Our target is a CheW-like domain-containing protein from Halomonas. The site is a patch of strands, loops and short helices, where aromatic and aliphatic side chains sit among a few charged ones.

The target's sequence is: MQTAGVPMVLFAAGAYRLALEARFVTGMADTPTAHRRVEASALLFQAPCSAPPVYWLTLSDAQGVWQLGVHQPVTLRSLAASELYPLPPLLLARRIHPALCGIAFEPPESRLLLDASKLWMHTHQGPA

We start from this 94-residue minibinder: NLFKEFLKMLEDEFKEDPELRRELRRLLKRNAKEFKKAFKRFINALLGLFPGKPAPEEEEEEEEEEEEELEKAAMEFFMEIIKAYIRRRRRRRR

Backbone model:
């Protein structure tokens, strides 16, 4: 009868729209409060956005809390599991960041799906 | 034009599945503008997997082949999503 959805935080980073499971987000603020923090556009696409983030999402890992800076539009919405599609192998092999794991397809909108557990693992920039 | 290539792929894929072709035709008849919009937005979203190569100046031939491979993979991915979407709509009609 009723299908339970996956609660998602939807946001922008640069020109791209993204989706992250809400269960990994423990807070949201318009100013950062954690020392460990990074903008989503820089983290995911190595392309810092000229506009400042509008919200800072609080996440955590084994090292503690950290924050992800995101851009408008920012919304909380439940998506059906059938709207979430993992990347096929060729696209997985070529992705710029391992947290990019799929597409949330909510026609006509498409959003890059993020695996929160892999976000911070690749935050340090390697040497040139 | 990438959308025209995608429609050709869909027609080839559905050659031997008249049920799927009939349902696709129904979807396109009712939602043609929205379907093209969804395709464009899907491809634009996938560009986020490979950001920043707006002007390849070297290795023209190799980069062109790589781009074609990735474009084909993206269109195949969208094709599978559309097939799943069509199948789910058929089930809900019951």

It meets the target with its second and third helices and the loop between them. Every structure here is a model, and whether a mutation strengthens, weakens or maintains binding is decided by computation, not measurement. Each round mutates the baseline, our best design so far, and is compared with it.

## Round 1: K53A

Introduced into the binder, K53A gives a predicted affinity that is severely compromised. Neither lysine nor alanine at this loop position makes steady contact with the target. Elsewhere, binder A38 loses target F105 and P108, but the contacts don't explain so large a drop. We keep the starting design.

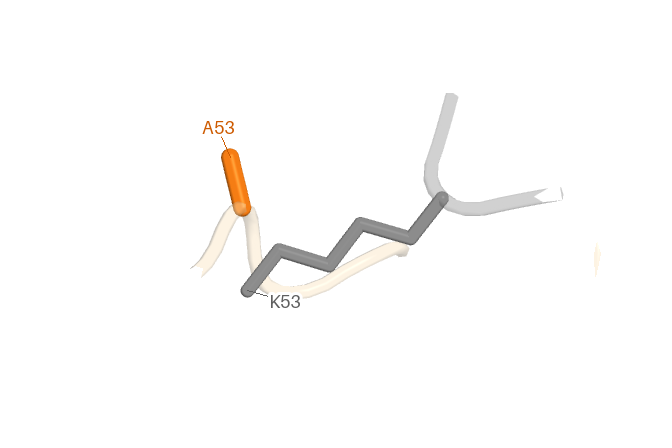
K53A, with no target residue near enough to draw; close-ups show the old side chain in gray, the new in orange and target residues in blue. The close-ups each come from a single predicted structure, whose polar contacts are dashed; a bond that most other predictions lack is treated as absent in the text.

## Round 2: I81M

The binder bearing I81M is predicted to stick about as well as the baseline. In helix 3, isoleucine rests on target Y85 and F105. The longer, flexible methionine keeps both and reaches I103, while the pose shifts. This hydrophobic patch seems to accept either side chain, and the baseline stands.

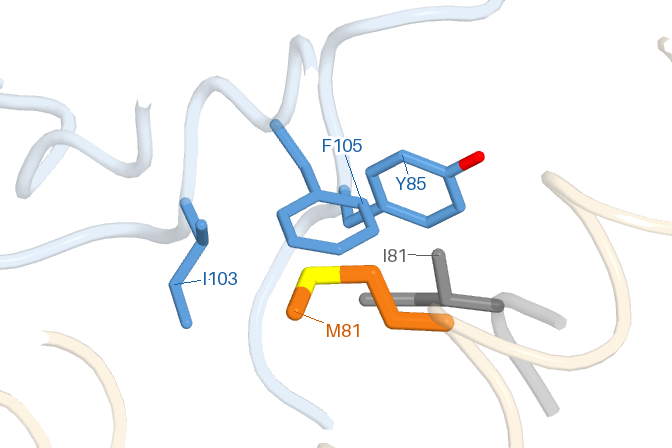
I81M beside target Y85, I103 and F105.

## Round 3: L47H, L49Y, P51E

The sequence containing L47H, L49Y and P51E is expected to bind far more loosely. At the end of helix 2, position 47 gives up a faint touch on target Y16. In the loop, tyrosine 49 keeps the leucine's contacts with target L100 and L112, but loses L87, R95 and the backbone hydrogen bond to I96, bonding to H97's backbone instead. Proline 51 lay against target F45 and I96; glutamate holds nothing steadily.

More polar residues may suit this greasy corner poorly, though we can't single one out. All are dropped.

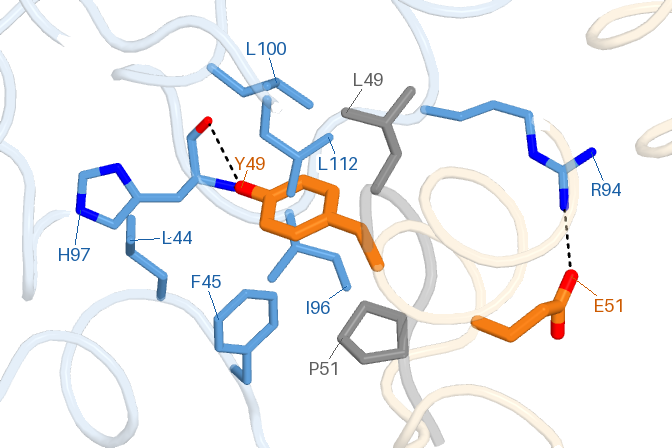
L49Y and P51E near target F45, I96, H97, L100 and L112.

## Round 4: R41E, L46M, L70I

With R41E, L46M and L70I in place, the binder is predicted to bind much as before. In helix 2, reversing the charge at 41 removes a salt bridge to target E109, and the glutamate settles against Y16. Methionine 46 keeps target L91 but loses I103, while position 70, in helix 3, stays on target R94. The salt bridge appears dispensable in this shifted pose. The baseline is unchanged.

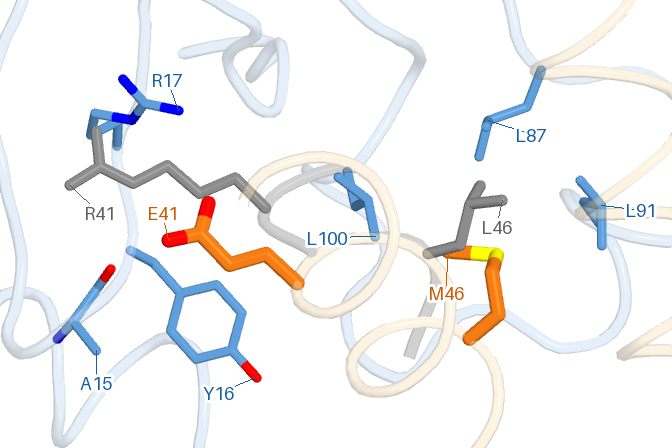
L46M and R41E, with target residues including Y16, L87 and L91.

## Round 5: E34Y, L47F, I81M

Together, E34Y, L47F and I81M improve the predicted affinity. Glutamate 34, in helix 2, only grazed target P108. Tyrosine spreads across target F105 and P107 through S110, and hydrogen-bonds to the backbone of E109. Position 47 trades a light touch on target Y16 for one on I96, and methionine 81 again adds target I103. As the pose shifts, binder F35 also reaches target F105 and P107.

An aromatic ring is a natural partner for prolines, and I81M alone was neutral, so the tyrosine is a plausible contributor, although it is not isolated. All three mutations enter the baseline.

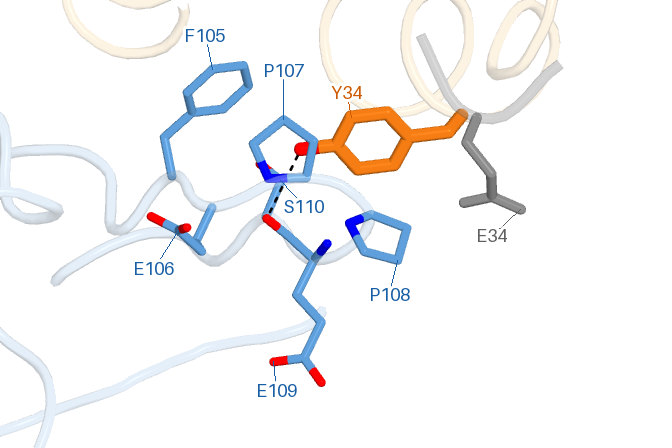
E34Y against the target stretch from F105 to S110.

## Round 6: A45E, E66Q, E80V

The binder bearing A45E, E66Q and E80V sticks less well than the baseline in the prediction. Alanine 45, in helix 2, sat on target L112; glutamate lies against Y16 instead. In helix 3, position 66 skims target R94 either way, and position 80 has no steady partner. Binder Y34 also loses target F105 and E109. A charge beside leucine could be costly, but the mutations are confounded. We keep none.

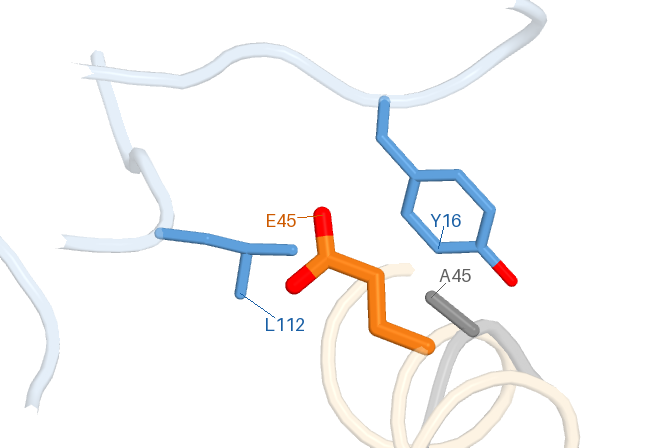
A45E with target Y16 and L112.

## Round 7: A38M, L70I, F77L

The sequence containing A38M, L70I and F77L binds with about the same computed tightness. Phenylalanine 77, in helix 3, covered target Y85 through P88, L91 and I103; leucine retains only Y85. Meanwhile position 38, in helix 2, goes from brushing target S110 to lying on F105, P107 and P108, and isoleucine 70 adds target L90 to R94. The pose moves, and binder Y34 loses target F105 and E109. Gains may be offsetting losses, and the baseline stays.

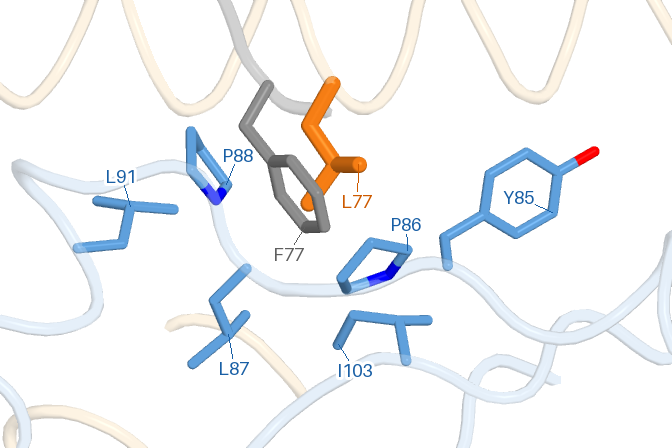
F77L with target Y85, P86, L87, P88, L91 and I103.

## Round 8: E80V

With E80V alone, the binder is expected to bind more weakly. Neither residue steadily touches the target, and nearby binder F78 merely swaps target I103 for F105. The contacts offer little explanation, though valine generally favors a helix less than glutamate does. This mutation may account for some of round 6's loss, and we leave it behind.

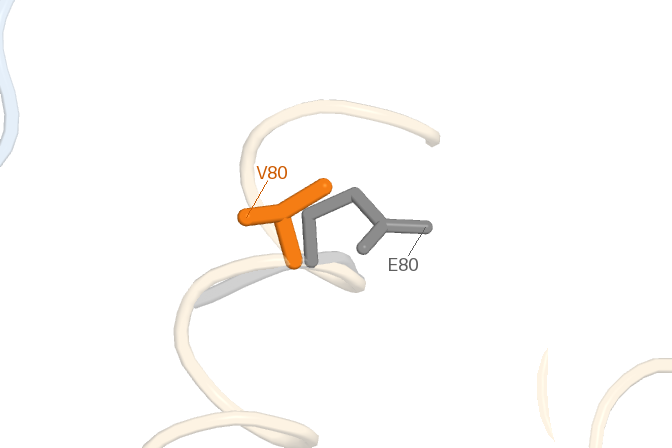
E80V, with no target residue close enough to show.

## Round 9: A74Y

Introducing A74Y gives a better predicted affinity. Curiously, alanine at this helix 3 position sat against target L91, while tyrosine hardly touches it. The gains are elsewhere: binder Y34 hydrogen-bonds to target S110, and binder F42 leaves target L87 and picks up S110 and R111. The ring may act indirectly, by adjusting how the helices sit. A74Y joins the baseline.

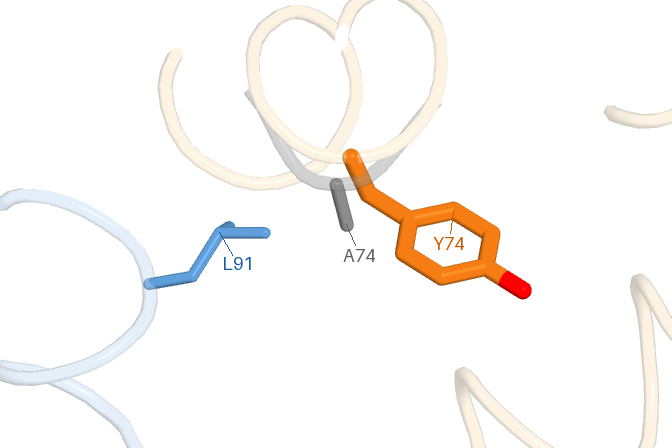
A74Y beside target L91.

## Round 10: K53A

The binder bearing K53A is now predicted to stick about as well as the baseline. This loop position again lacks steady target contact, before or after. Round 1's penalty therefore seems to depend on the surrounding design. With nothing gained, the lysine stays.

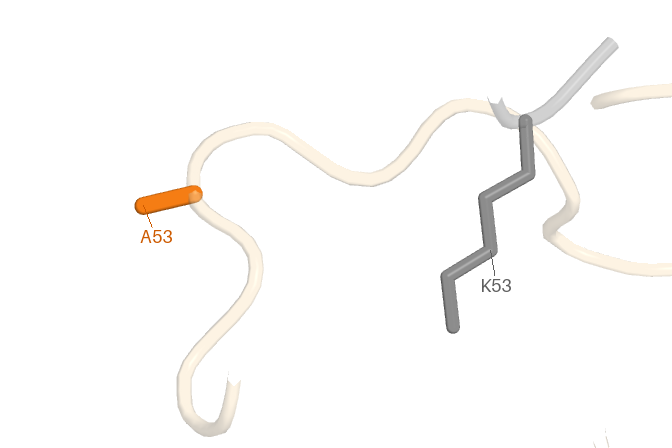
K53A, again with no target residue within drawing range.

## Round 11: G48P

The sequence containing G48P is modelled as binding much more loosely. Glycine, at the start of the loop, brushes target I96, and proline brushes Y16 as well. But the pose shifts, and binder Y34 loses target F105 and its hydrogen bonds to E109 and S110. Proline's rigid backbone may forbid a turn that glycine allows. We keep glycine.

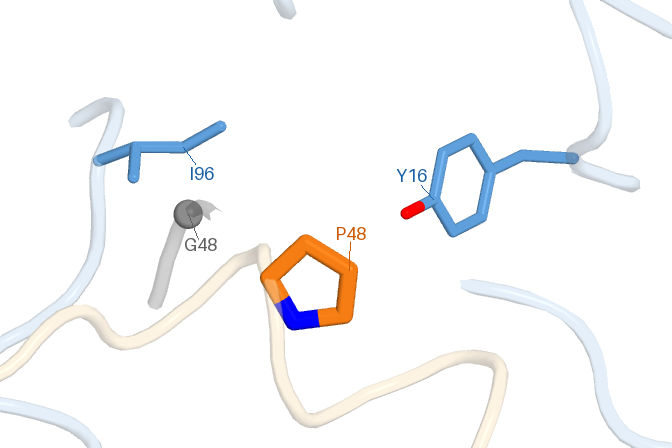
G48P near target Y16 and I96.

## Round 12: A45E

With A45E by itself, predicted binding falls sharply. Alanine nestled against target Y16 and L112; glutamate is left with a backbone hydrogen bond involving Y16. Binder L49 gains target F45 and I96, but binder Y34 suffers the same losses as in the previous round. As round 6 suggested, this spot seems too tight or too hydrophobic for glutamate. Alanine remains.

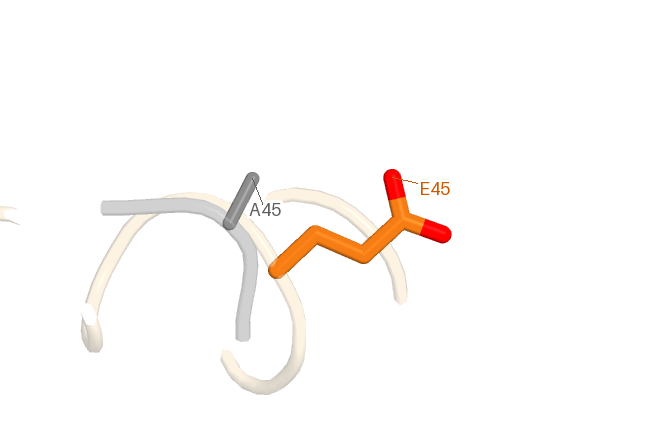
A45E, with no target residue near enough to be drawn.

## Round 13: Y74L

Introduced into the baseline, Y74L leaves the computed affinity badly compromised. Leucine makes fuller contact with target L91 than tyrosine does, yet binder F47 loses target L91 and R95, and binder L46 loses target L112. Both alanine and leucine touch L91 and both fare worse than tyrosine, whose value may lie in positioning its neighbors. We retain it.

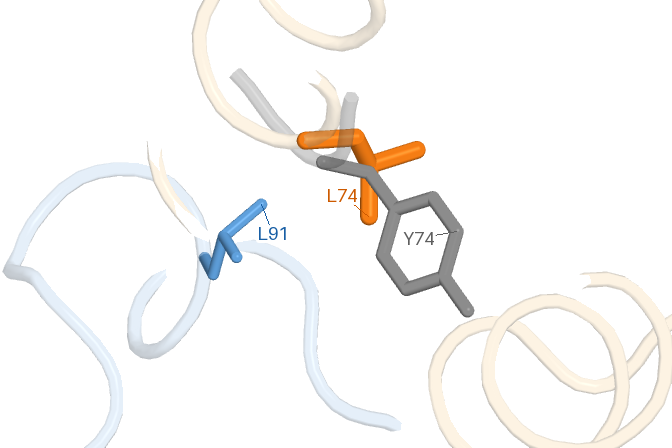
Y74L next to target L91.

## Round 14: F77L

The binder bearing F77L is expected to stick far less well than the baseline. Leucine only skims the hydrophobic surface that the ring covered, including target Y85, L87, L91 and I103. The pose shifts, and binder Y34 loses target F105, P107 and P108. Leucine probably underfills this space; in round 7, the accompanying mutations or the different baseline may have masked that. Phenylalanine stays.

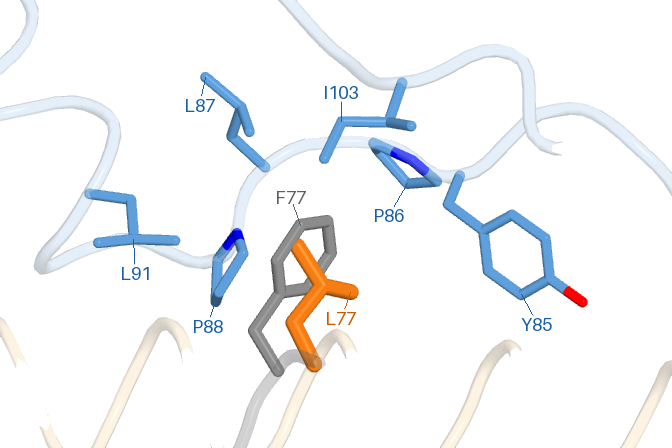
F77L facing target Y85 through P88, L91 and I103.

## Round 15: L70I

The sequence containing L70I binds with essentially unchanged predicted tightness. Both isomers lean on target R94, whose long side chain presumably offers enough hydrocarbon for either. Binder E66 loses a backbone hydrogen bond with R94, while binder L46 gains target I103. The baseline holds.

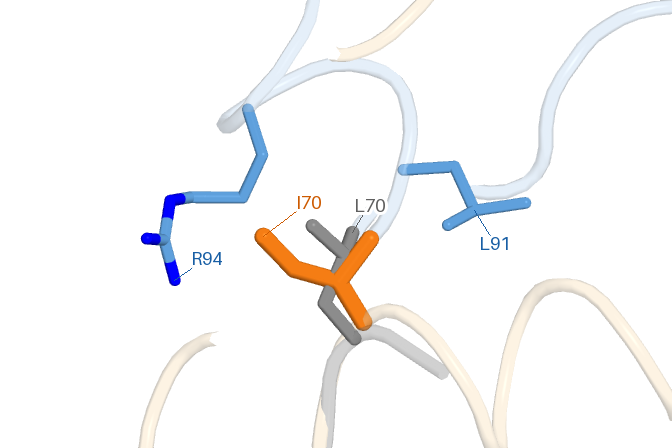
L70I with target L91 and R94.

## Round 16: E66W

With E66W, the binder is modelled as binding about as before. Glutamate's backbone hydrogen bond with target R94 gives way to tryptophan resting against that arginine. Aromatic rings pair well with arginine, but here the exchange looks even, so we keep glutamate.

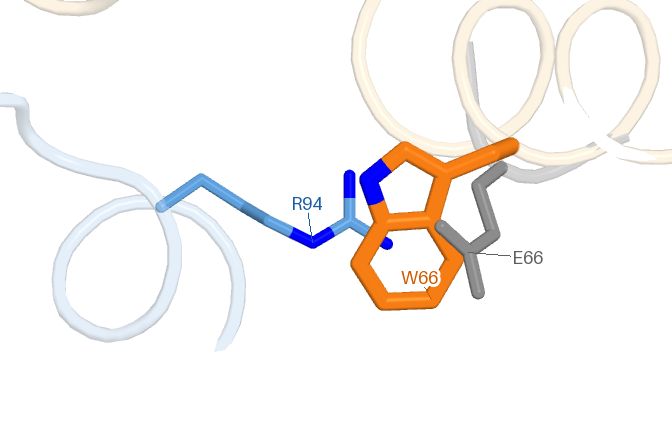
E66W beside target R94.

## Round 17: P51Q, L70I, Y74L

Introduced together, P51Q, L70I and Y74L lower the predicted affinity. Proline 51 has no steady contact in this baseline, while glutamine forms a backbone-to-backbone hydrogen bond with target R94. Position 70 loosens to a light touch on target R94 and L91, and leucine 74 again presses on L91. The pose shifts, and binder Y34 loses target F105, P107 and its bond to E109. Given rounds 13 and 15, Y74L is the likeliest cause. None is kept.

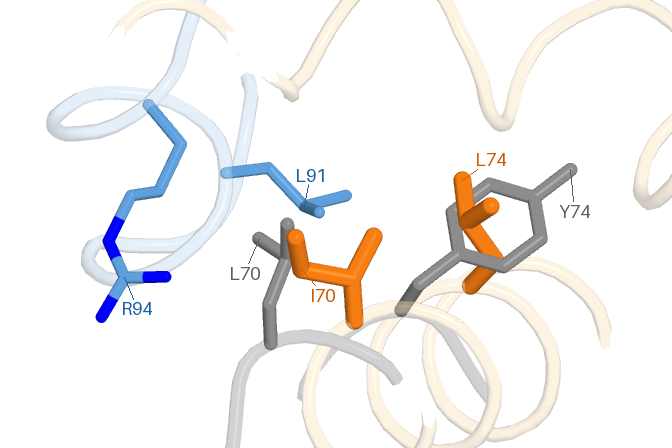
L70I and Y74L with target L91 and R94.

## What this target asks of a binder

The best design overall comes from round 9. It carries E34Y, L47F, A74Y and I81M, has a confidently modelled interface, and is predicted to bind better than the start.

Its sequence is: NLFKEFLKMLEDEFKEDPELRRELRRLLKRNAKYFKKAFKRFINALFGLFPGKPAPEEEEEEEEEEEEELEKAYMEFFMEMIKAYIRRRRRRRR

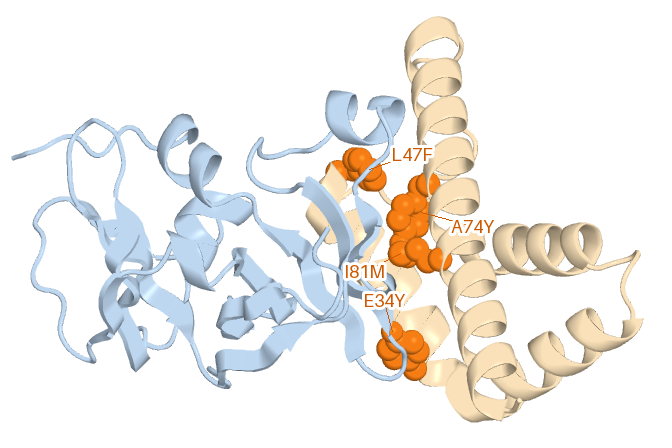
The final complex, with the target in pale blue, the binder in pale orange and side chains that differ from the start as orange spheres.

The predictions favor broad hydrophobic coverage, edged with hydrogen bonds. On helix 2, the favored design lays Y34 along the target's F105 to S110 stretch, with F35 alongside. Binder F42 and L46 cover the surface around target L112, and F47 meets target L91, R94 and R95, though these were not varied singly.

On helix 3, the predictions favor phenylalanine at 77 over the target's Y85 to L91 patch, methionine or isoleucine at 81 against target Y85 and F105, and tyrosine at 74 despite its slight direct contact. Binder R88 and R92, never varied, add salt bridges to target E106. Near target R94 there is latitude: leucine or isoleucine at 70, and glutamate or tryptophan at 66.

The changes to avoid, by these predictions, are glutamate in place of the small alanine at 45, proline in place of glycine at 48, valine at 80, and leucine on its own in place of either ring at 74 or 77.